Engineer: The target is a DUF3849 domain-containing protein from Dehalobacter.

Target sequence: MRNYDTVERWRDEYYCKLQDCKKAMMDDYALSQAYNNHTFREFMEQLIGTHGLEHVSLLLSNTIREAPWDGRYSGEIKAWANRYPAIQPAPAEQKEPMRIFALSLYEHPVILNQAARIAMQKEKELAHPKHKEPER

Starting minibinder: SRKELKKRVIKIGDITLNIAKEKGYITEQEAKLDKKDFKEMVEAQKTDEGILKLLIEMINVNLN

Folding the sequences together gives this model.
């Protein structure tokens, strides 16, 4: 968890980056279009590379956690979403309403479940790197 | 019956994901996990509509 001492730092360093990532995932339903065009893996890798795995995972986990718990997600994916950190609210010094960063793809649980699988795999790869290239 | 519908939908999901794997859209490991996930998702549905929505999405994504 990061500590932000002002609403301005929280907005500029955290909130706006999440909003940029959300827009990239949802712009003209980009996530579902990439899936339907069989470019989903490449799109997810580009999204993670551009916006960072942390932002992608926060948006996916918060969307899955907030969706109705009616069996539309597998047990492992639901468990992952429940364990992932909640989106941080603005600092109490200046109270602003925090918008939930839920993706509007609730009707596409297959896509979101598979996206979460890719994010989980990337998290495992970053936590357990097999090889490090020497920097010169 | 709903139980029979679930059984048939899961079988179609398995076939769909095998085709996606053979076409190179997903890896063998991804197909394995996605089959497990899809079975769990279908089995948890409480309505025929929920089951069919999952099937339609699975087919549209992996066969089109």
């Amino acid at each position: 968890m990061r500590n932000y001492d002002t609403v301005e730092r929280w907005r500029d360093e955290y909130y706006c980056k999440l909003q940029d990532c959300k827009k990239a995932m949802m712009d003209d339903y980009a996530l579902s279009q990439a899936y339907n065009n069989h470019t989903f893996r490449e799109f997810m890798e580009q999204l993670i590379g551009t916006h960072g795995l942390e932002h992608v995972s926060l948006l996916l986990s918060n969307t899955i956690r907030e969706a109705p718990w009616d069996g539309r997600y597998s047990g492992e994916i639901k468990a992952w979403a429940n364990r992932y950190p909640a989106i941080q609210p603005a600092p109490a010094e200046q109270k602003e309403p925090m918008r939930i960063f839920a993706l509007s793809l609730y009707e596409h649980p297959v896509i979101l479940n598979q996206a979460a699988r890719i994010a989980m795999q990337k998290e495992k790869e970053l936590a357990h790197p097999k090889h490090k290239e020497p920097e010169r | 019956s709903r139980k029979e519908l679930k059984k048939r939908v899961i079988k179609i999901g398995d076939i769909t994901l095998n085709i996606a794997k053979e076409k190179g859209y997903i890896t063998e490991q991804e197909a394995k996990l996605d089959k497990k996930d899809f079975k769990e998702m279908v089995e948890a549905q409480k309505t025929d509509e929920g089951i069919l929505k999952l099937l339609i999405e699975m087919i549209n994504v992996n066969l089109n």

Analyst: All structures and binding changes here are computed predictions, with no laboratory measurement behind them.

Engineer: What do K36->N and M41->Q do in the binder's second helix?

Analyst: The mutant is expected to be a much weaker binder, with no reliable pose. K36 only grazes target E76, but M41 nestles among target R72, Y73, S74, P109, V110 and N113. Losing that greasy side chain is the likelier cause.

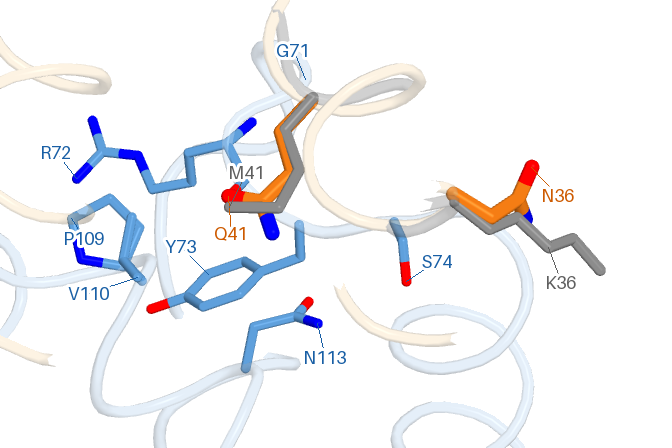
M41->Q and K36->N on the reference pose near target Y73, S74 and V110, with old side chains gray, new ones orange and target residues blue. Throughout, dashed lines are the polar contacts of just the one model drawn; some don't hold up in repeat predictions, and the text doesn't count them.

Engineer: And N18->S in helix 1, with N64->L at the C-terminus?

Analyst: This pair scores above the start and becomes the reference. Position 18 has no lasting target contact. Position 64 trades a backbone hydrogen bond to target H38 for light contact with target N36 and H38. Binder V61 gains packing against target V110, which may help, although binder K53 loses its salt bridge to target E107.

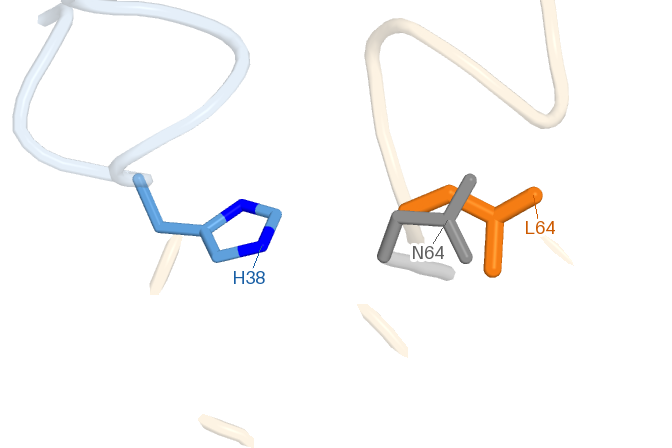
N64->L beside target H38.

Engineer: How about D37->N in helix 2 and E57->W in helix 3?

Analyst: Together they are computed to be highly unfavorable, and placement becomes uncertain. D37 hydrogen-bonds to target S74 and N113 and pairs with R117, a salt bridge asparagine cannot make. E57 accepts hydrogen bonds from the target backbone at V110 and I111, which tryptophan cannot reproduce. Either loss could be responsible.

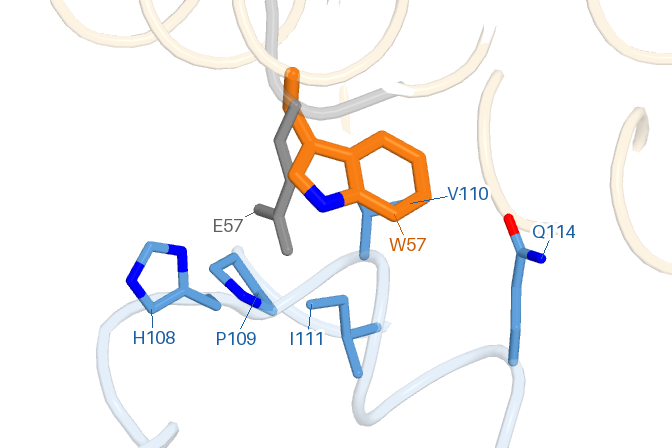
E57->W on the reference pose near target H108, V110 and I111.

Engineer: Take E28->V and M41->G in helix 2, plus terminal L64->Y.

Analyst: That mutant scores far below the reference, without a dependable pose. E28 and L64 contribute little contact. Glycine removes the M41 side chain from target Y73 and V110 and tends to loosen helices, making it the main suspect.

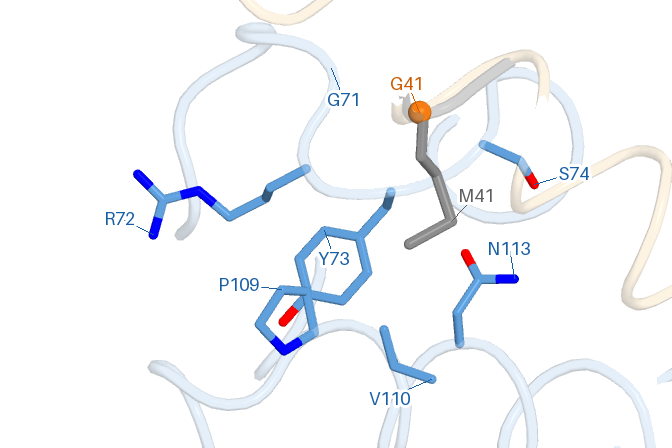
M41->G on the reference pose near target Y73, S74 and V110.

Engineer: What about Y25->L in the first loop and E30->K in helix 2?

Analyst: Expect a much weaker binder, with no settled placement. Leucine replaces the ring resting against target H38. Lysine puts positive charge near target R41, which E30 brushes here and pairs with in the starting design, so repulsion is plausible.

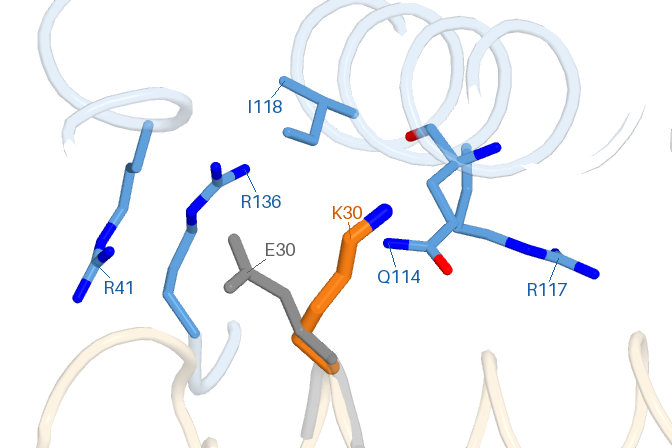
E30->K on the reference pose near target R41 and I118.

Engineer: And Q45->I in the second loop, with E57->F and V61->P in helix 3?

Analyst: The combination is computed to be very unfavorable and yields no trustworthy pose. Isoleucine lacks the amide Q45 offers to the backbone of target G71, and phenylalanine cannot keep E57's hydrogen bonds. Proline may distort the helix where V61 meets target Y35, V110 and I111.

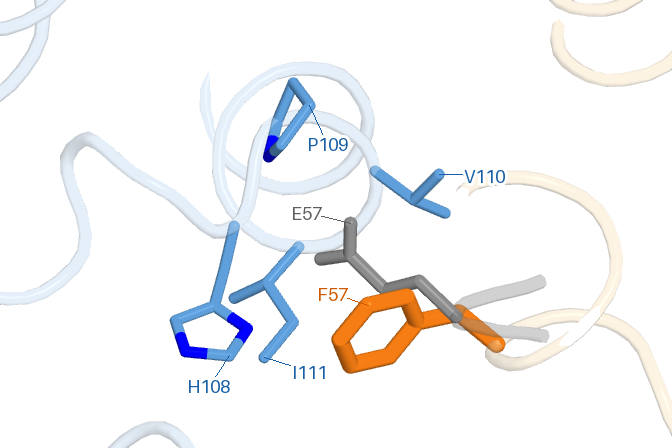
E57->F on the reference pose near target H108, V110 and I111.

Engineer: How do the loop swaps Y25->F and Q45->K fare alongside L33->V in helix 2?

Analyst: They score well below the reference, leaving the pose unresolved. Phenylalanine keeps a ring for target H38, but valine shortens a side chain lying against target R117 and Q121. Lysine replaces the amide at target G71 with positive charge near R72. Their effects cannot be separated.

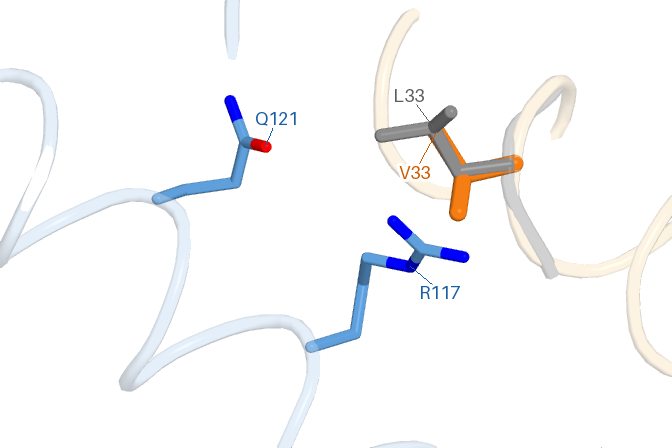
L33->V on the reference pose near target R117 and Q121.

Engineer: What happens with K21->E in helix 1 and D34->N in helix 2?

Analyst: The mutant is expected to be a stronger binder, and both swaps carry forward. Position 21 makes no steady contact, while N34 rests against target Q114 as the aspartate did. Binder K36 no longer sits close to target R117, possibly easing repulsion, but the contacts explain little else.

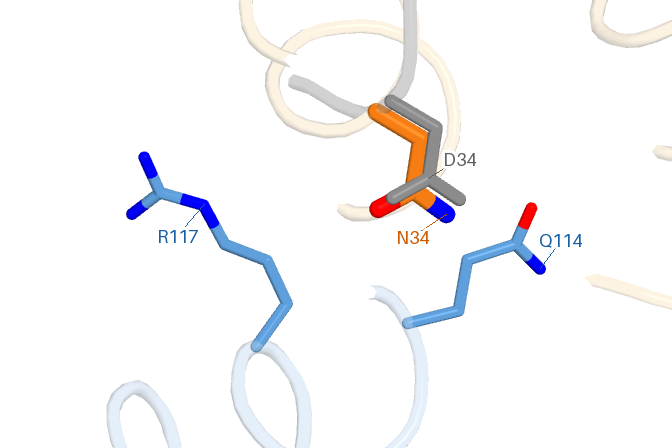
D34->N beside target Q114 and R117.

Engineer: Consider Q29->N in helix 2 and V61->M in helix 3.

Analyst: This mutant falls far below the reference. Position 29 skims target Q121 either way. M61 keeps target Y35 and adds a backbone hydrogen bond to H38, but loses V110 and I111. Binder N62 also loses its hydrogen bond to target Q114. Compact valine seems to fit this hydrophobic patch better.

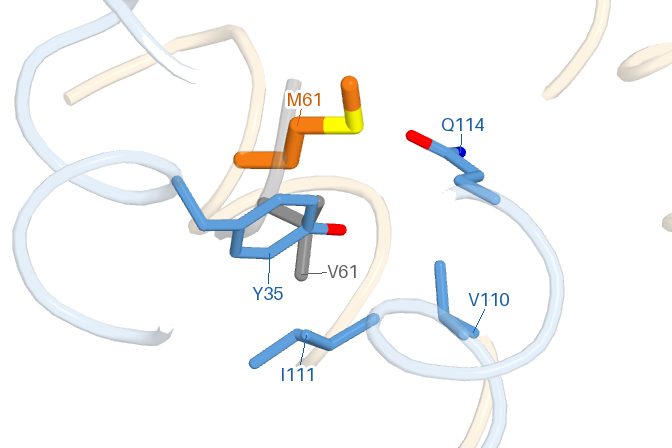
V61->M among target Y35, V110 and I111.

Engineer: And E30->Y with M41->T, both in helix 2?

Analyst: They are computed to be strongly unfavorable, with no convincing pose. Tyrosine removes the acid near target R41. Short, branched threonine probably cannot span target Y73 to V110 as methionine does.

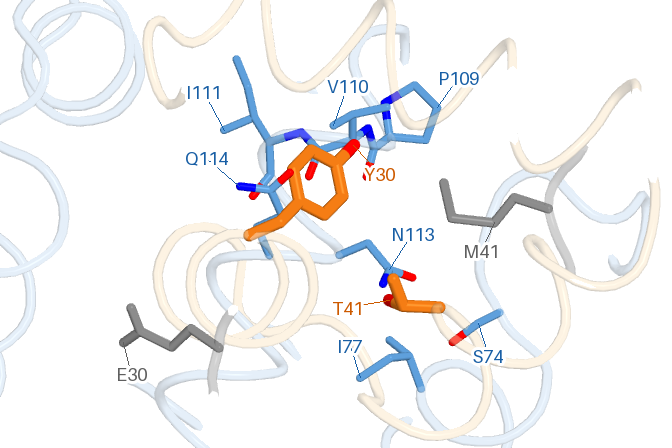
M41->T and E30->Y on the reference pose near target S74, V110 and N113.

Engineer: What about Q45->E in the second loop and L64->N at the terminus?

Analyst: The pair scores far below the reference. Both residues replace light contacts with polar ones: E45 forms a salt bridge with target R72, and N64 hydrogen-bonds to the backbone of target N36. Binder K36 returns to the like-charged target R117, but the contacts don't account for so large a drop.

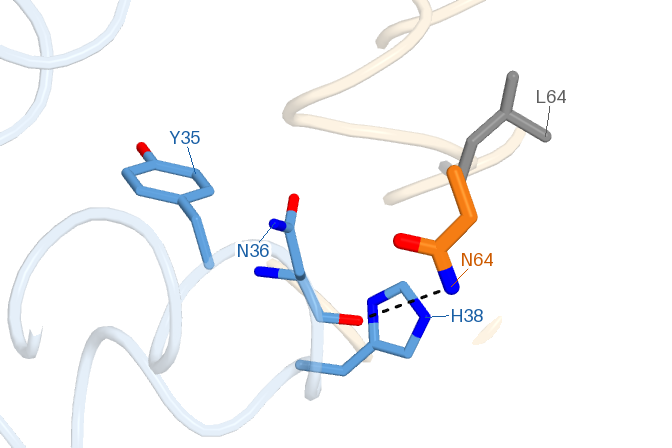
L64->N near target Y35, N36 and H38.

Engineer: How do Q29->P and E40->R in helix 2 come out?

Analyst: This is expected to be a far weaker binder, and its pose is uncertain. E40 lies against target S74 and accepts a hydrogen bond from the G75 backbone, a role arginine cannot fill. Q29 hardly contacts the target, but proline could disturb the helix.

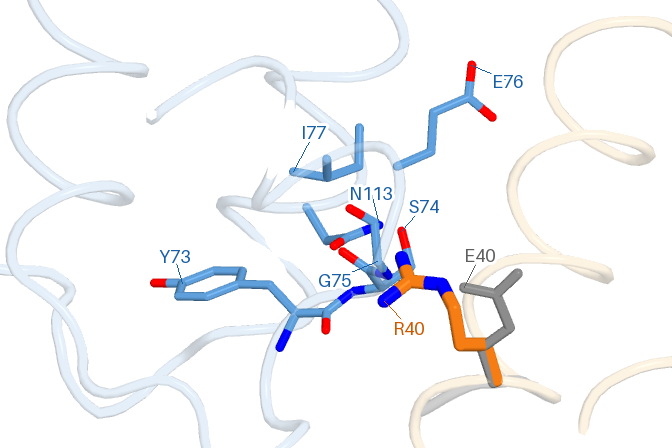
E40->R on the reference pose near target S74, G75 and E76.

Engineer: And D37->E in helix 2 with E57->R in helix 3?

Analyst: The swaps are computed to be sharply unfavorable, with no firm placement. E37 keeps the charge, though its extra length may misalign the bonds to target S74, N113 and R117. R57 presents hydrogen-bond donors where the target backbone at V110 and I111 appears to need an acceptor.

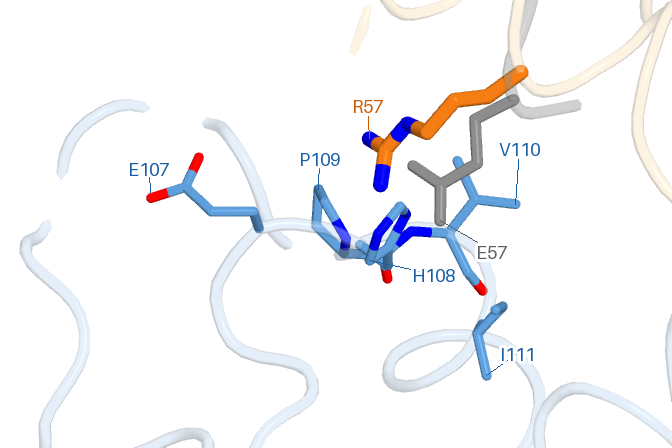
E57->R on the reference pose near target H108, V110 and I111.

Engineer: What of R8->E, E43->L and M58->F, one in each helix?

Analyst: This mutant scores above the reference and replaces it. Positions 8 and 43 have no steady target contact. F58 packs against target V110, which methionine only brushed, and that added hydrophobic contact may help, though no mutant isolates it. Binder E40 gains a hydrogen bond to the backbone of target E76, despite their like charges, while binder M41 loses target R72, V110 and N113.

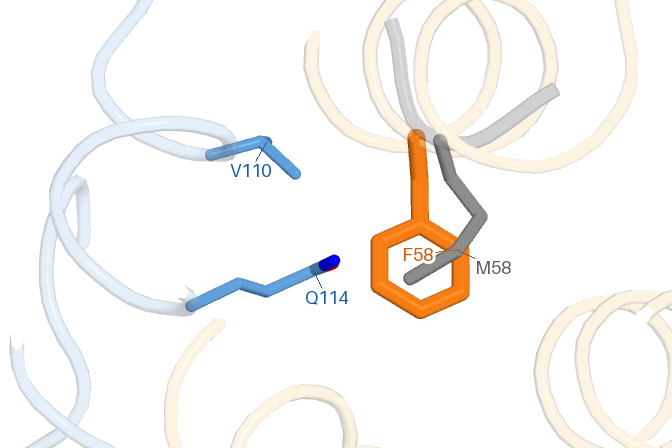
M58->F beside target V110 and Q114.

Engineer: How about V61->L in helix 3 and terminal L64->A?

Analyst: A much weaker binder is expected. L61 contacts target N36 instead of Y35, V110 and I111, while A64 loses touch with H38. Binder M41 regains its lost packing, but binder T27 leaves target R41. As with methionine, a longer side chain at 61 seems to fit poorly.

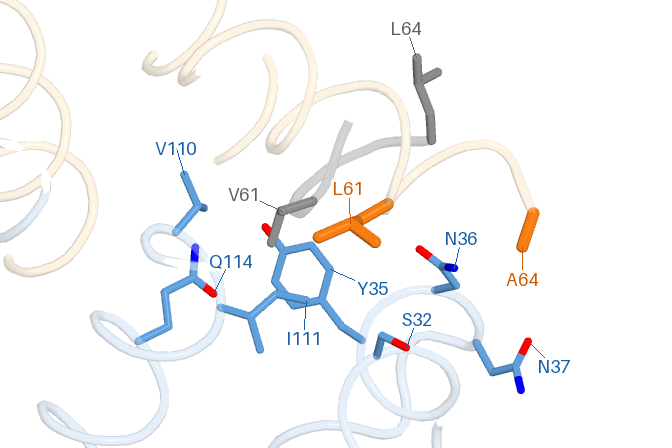
V61->L and L64->A near target Y35, N36, V110 and I111.

Engineer: And L33->R in helix 2 with L63->Q in helix 3?

Analyst: These are computed to be very unfavorable, leaving no credible pose. L33 lies along target R117 and Q121, so arginine probably meets charge repulsion there. L63 only grazes target H38, though glutamine could affect the binder's own packing.

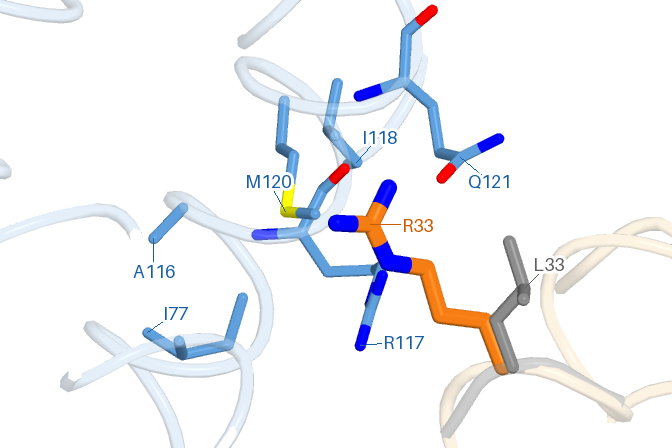
L33->R on the reference pose near target R117 and Q121.

Engineer: Which design is best overall?

Analyst: The one carrying R8->E, N18->S, K21->E, D34->N, E43->L, M58->F and N64->L. It scores far above the start, with a confidently predicted interface.

Its sequence: SRKELKKEVIKIGDITLSIAEEKGYITEQEAKLNKKDFKEMVLAQKTDEGILKLLIEFINVNLL

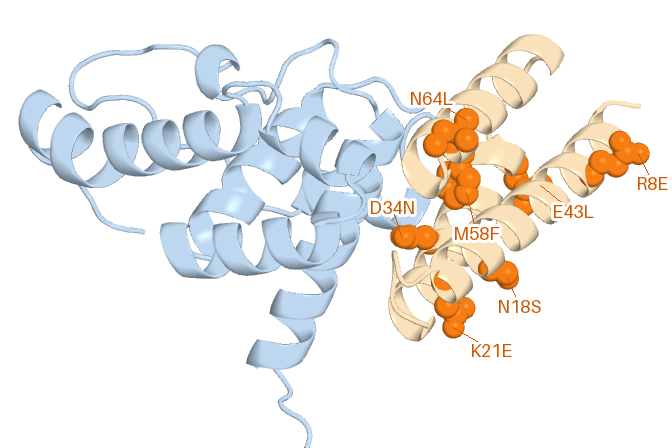
The final complex, with the target pale blue, the binder pale orange and side chains that differ from the start as orange spheres.

Engineer: What does this target want from a binder?

Analyst: The predictions favor binder helices 2 and 3 presenting a mix of acidic and hydrophobic side chains, though combined swaps make each preference an inference. Among the acids, E30 pairs with target R41, D37 engages S74, N113 and R117, E40 meets the backbone at G75 and E76, and E57 sits against H108 and V110.

For packing, they favor compact V61 against target Y35, V110 and I111, aromatic F58 on V110, long, flexible M41 on Y73 and S74, and L33 along R117 and Q121. At the edges, binder Y25 rests on target H38, while neutral amides suit binder 34 and 62 near target Q114 and binder 45 near G71.

They argue against positive charge at binder 30, 33, 40 or 57, rings at 57, short or polar residues at 41, longer side chains at 61, and proline within the helices.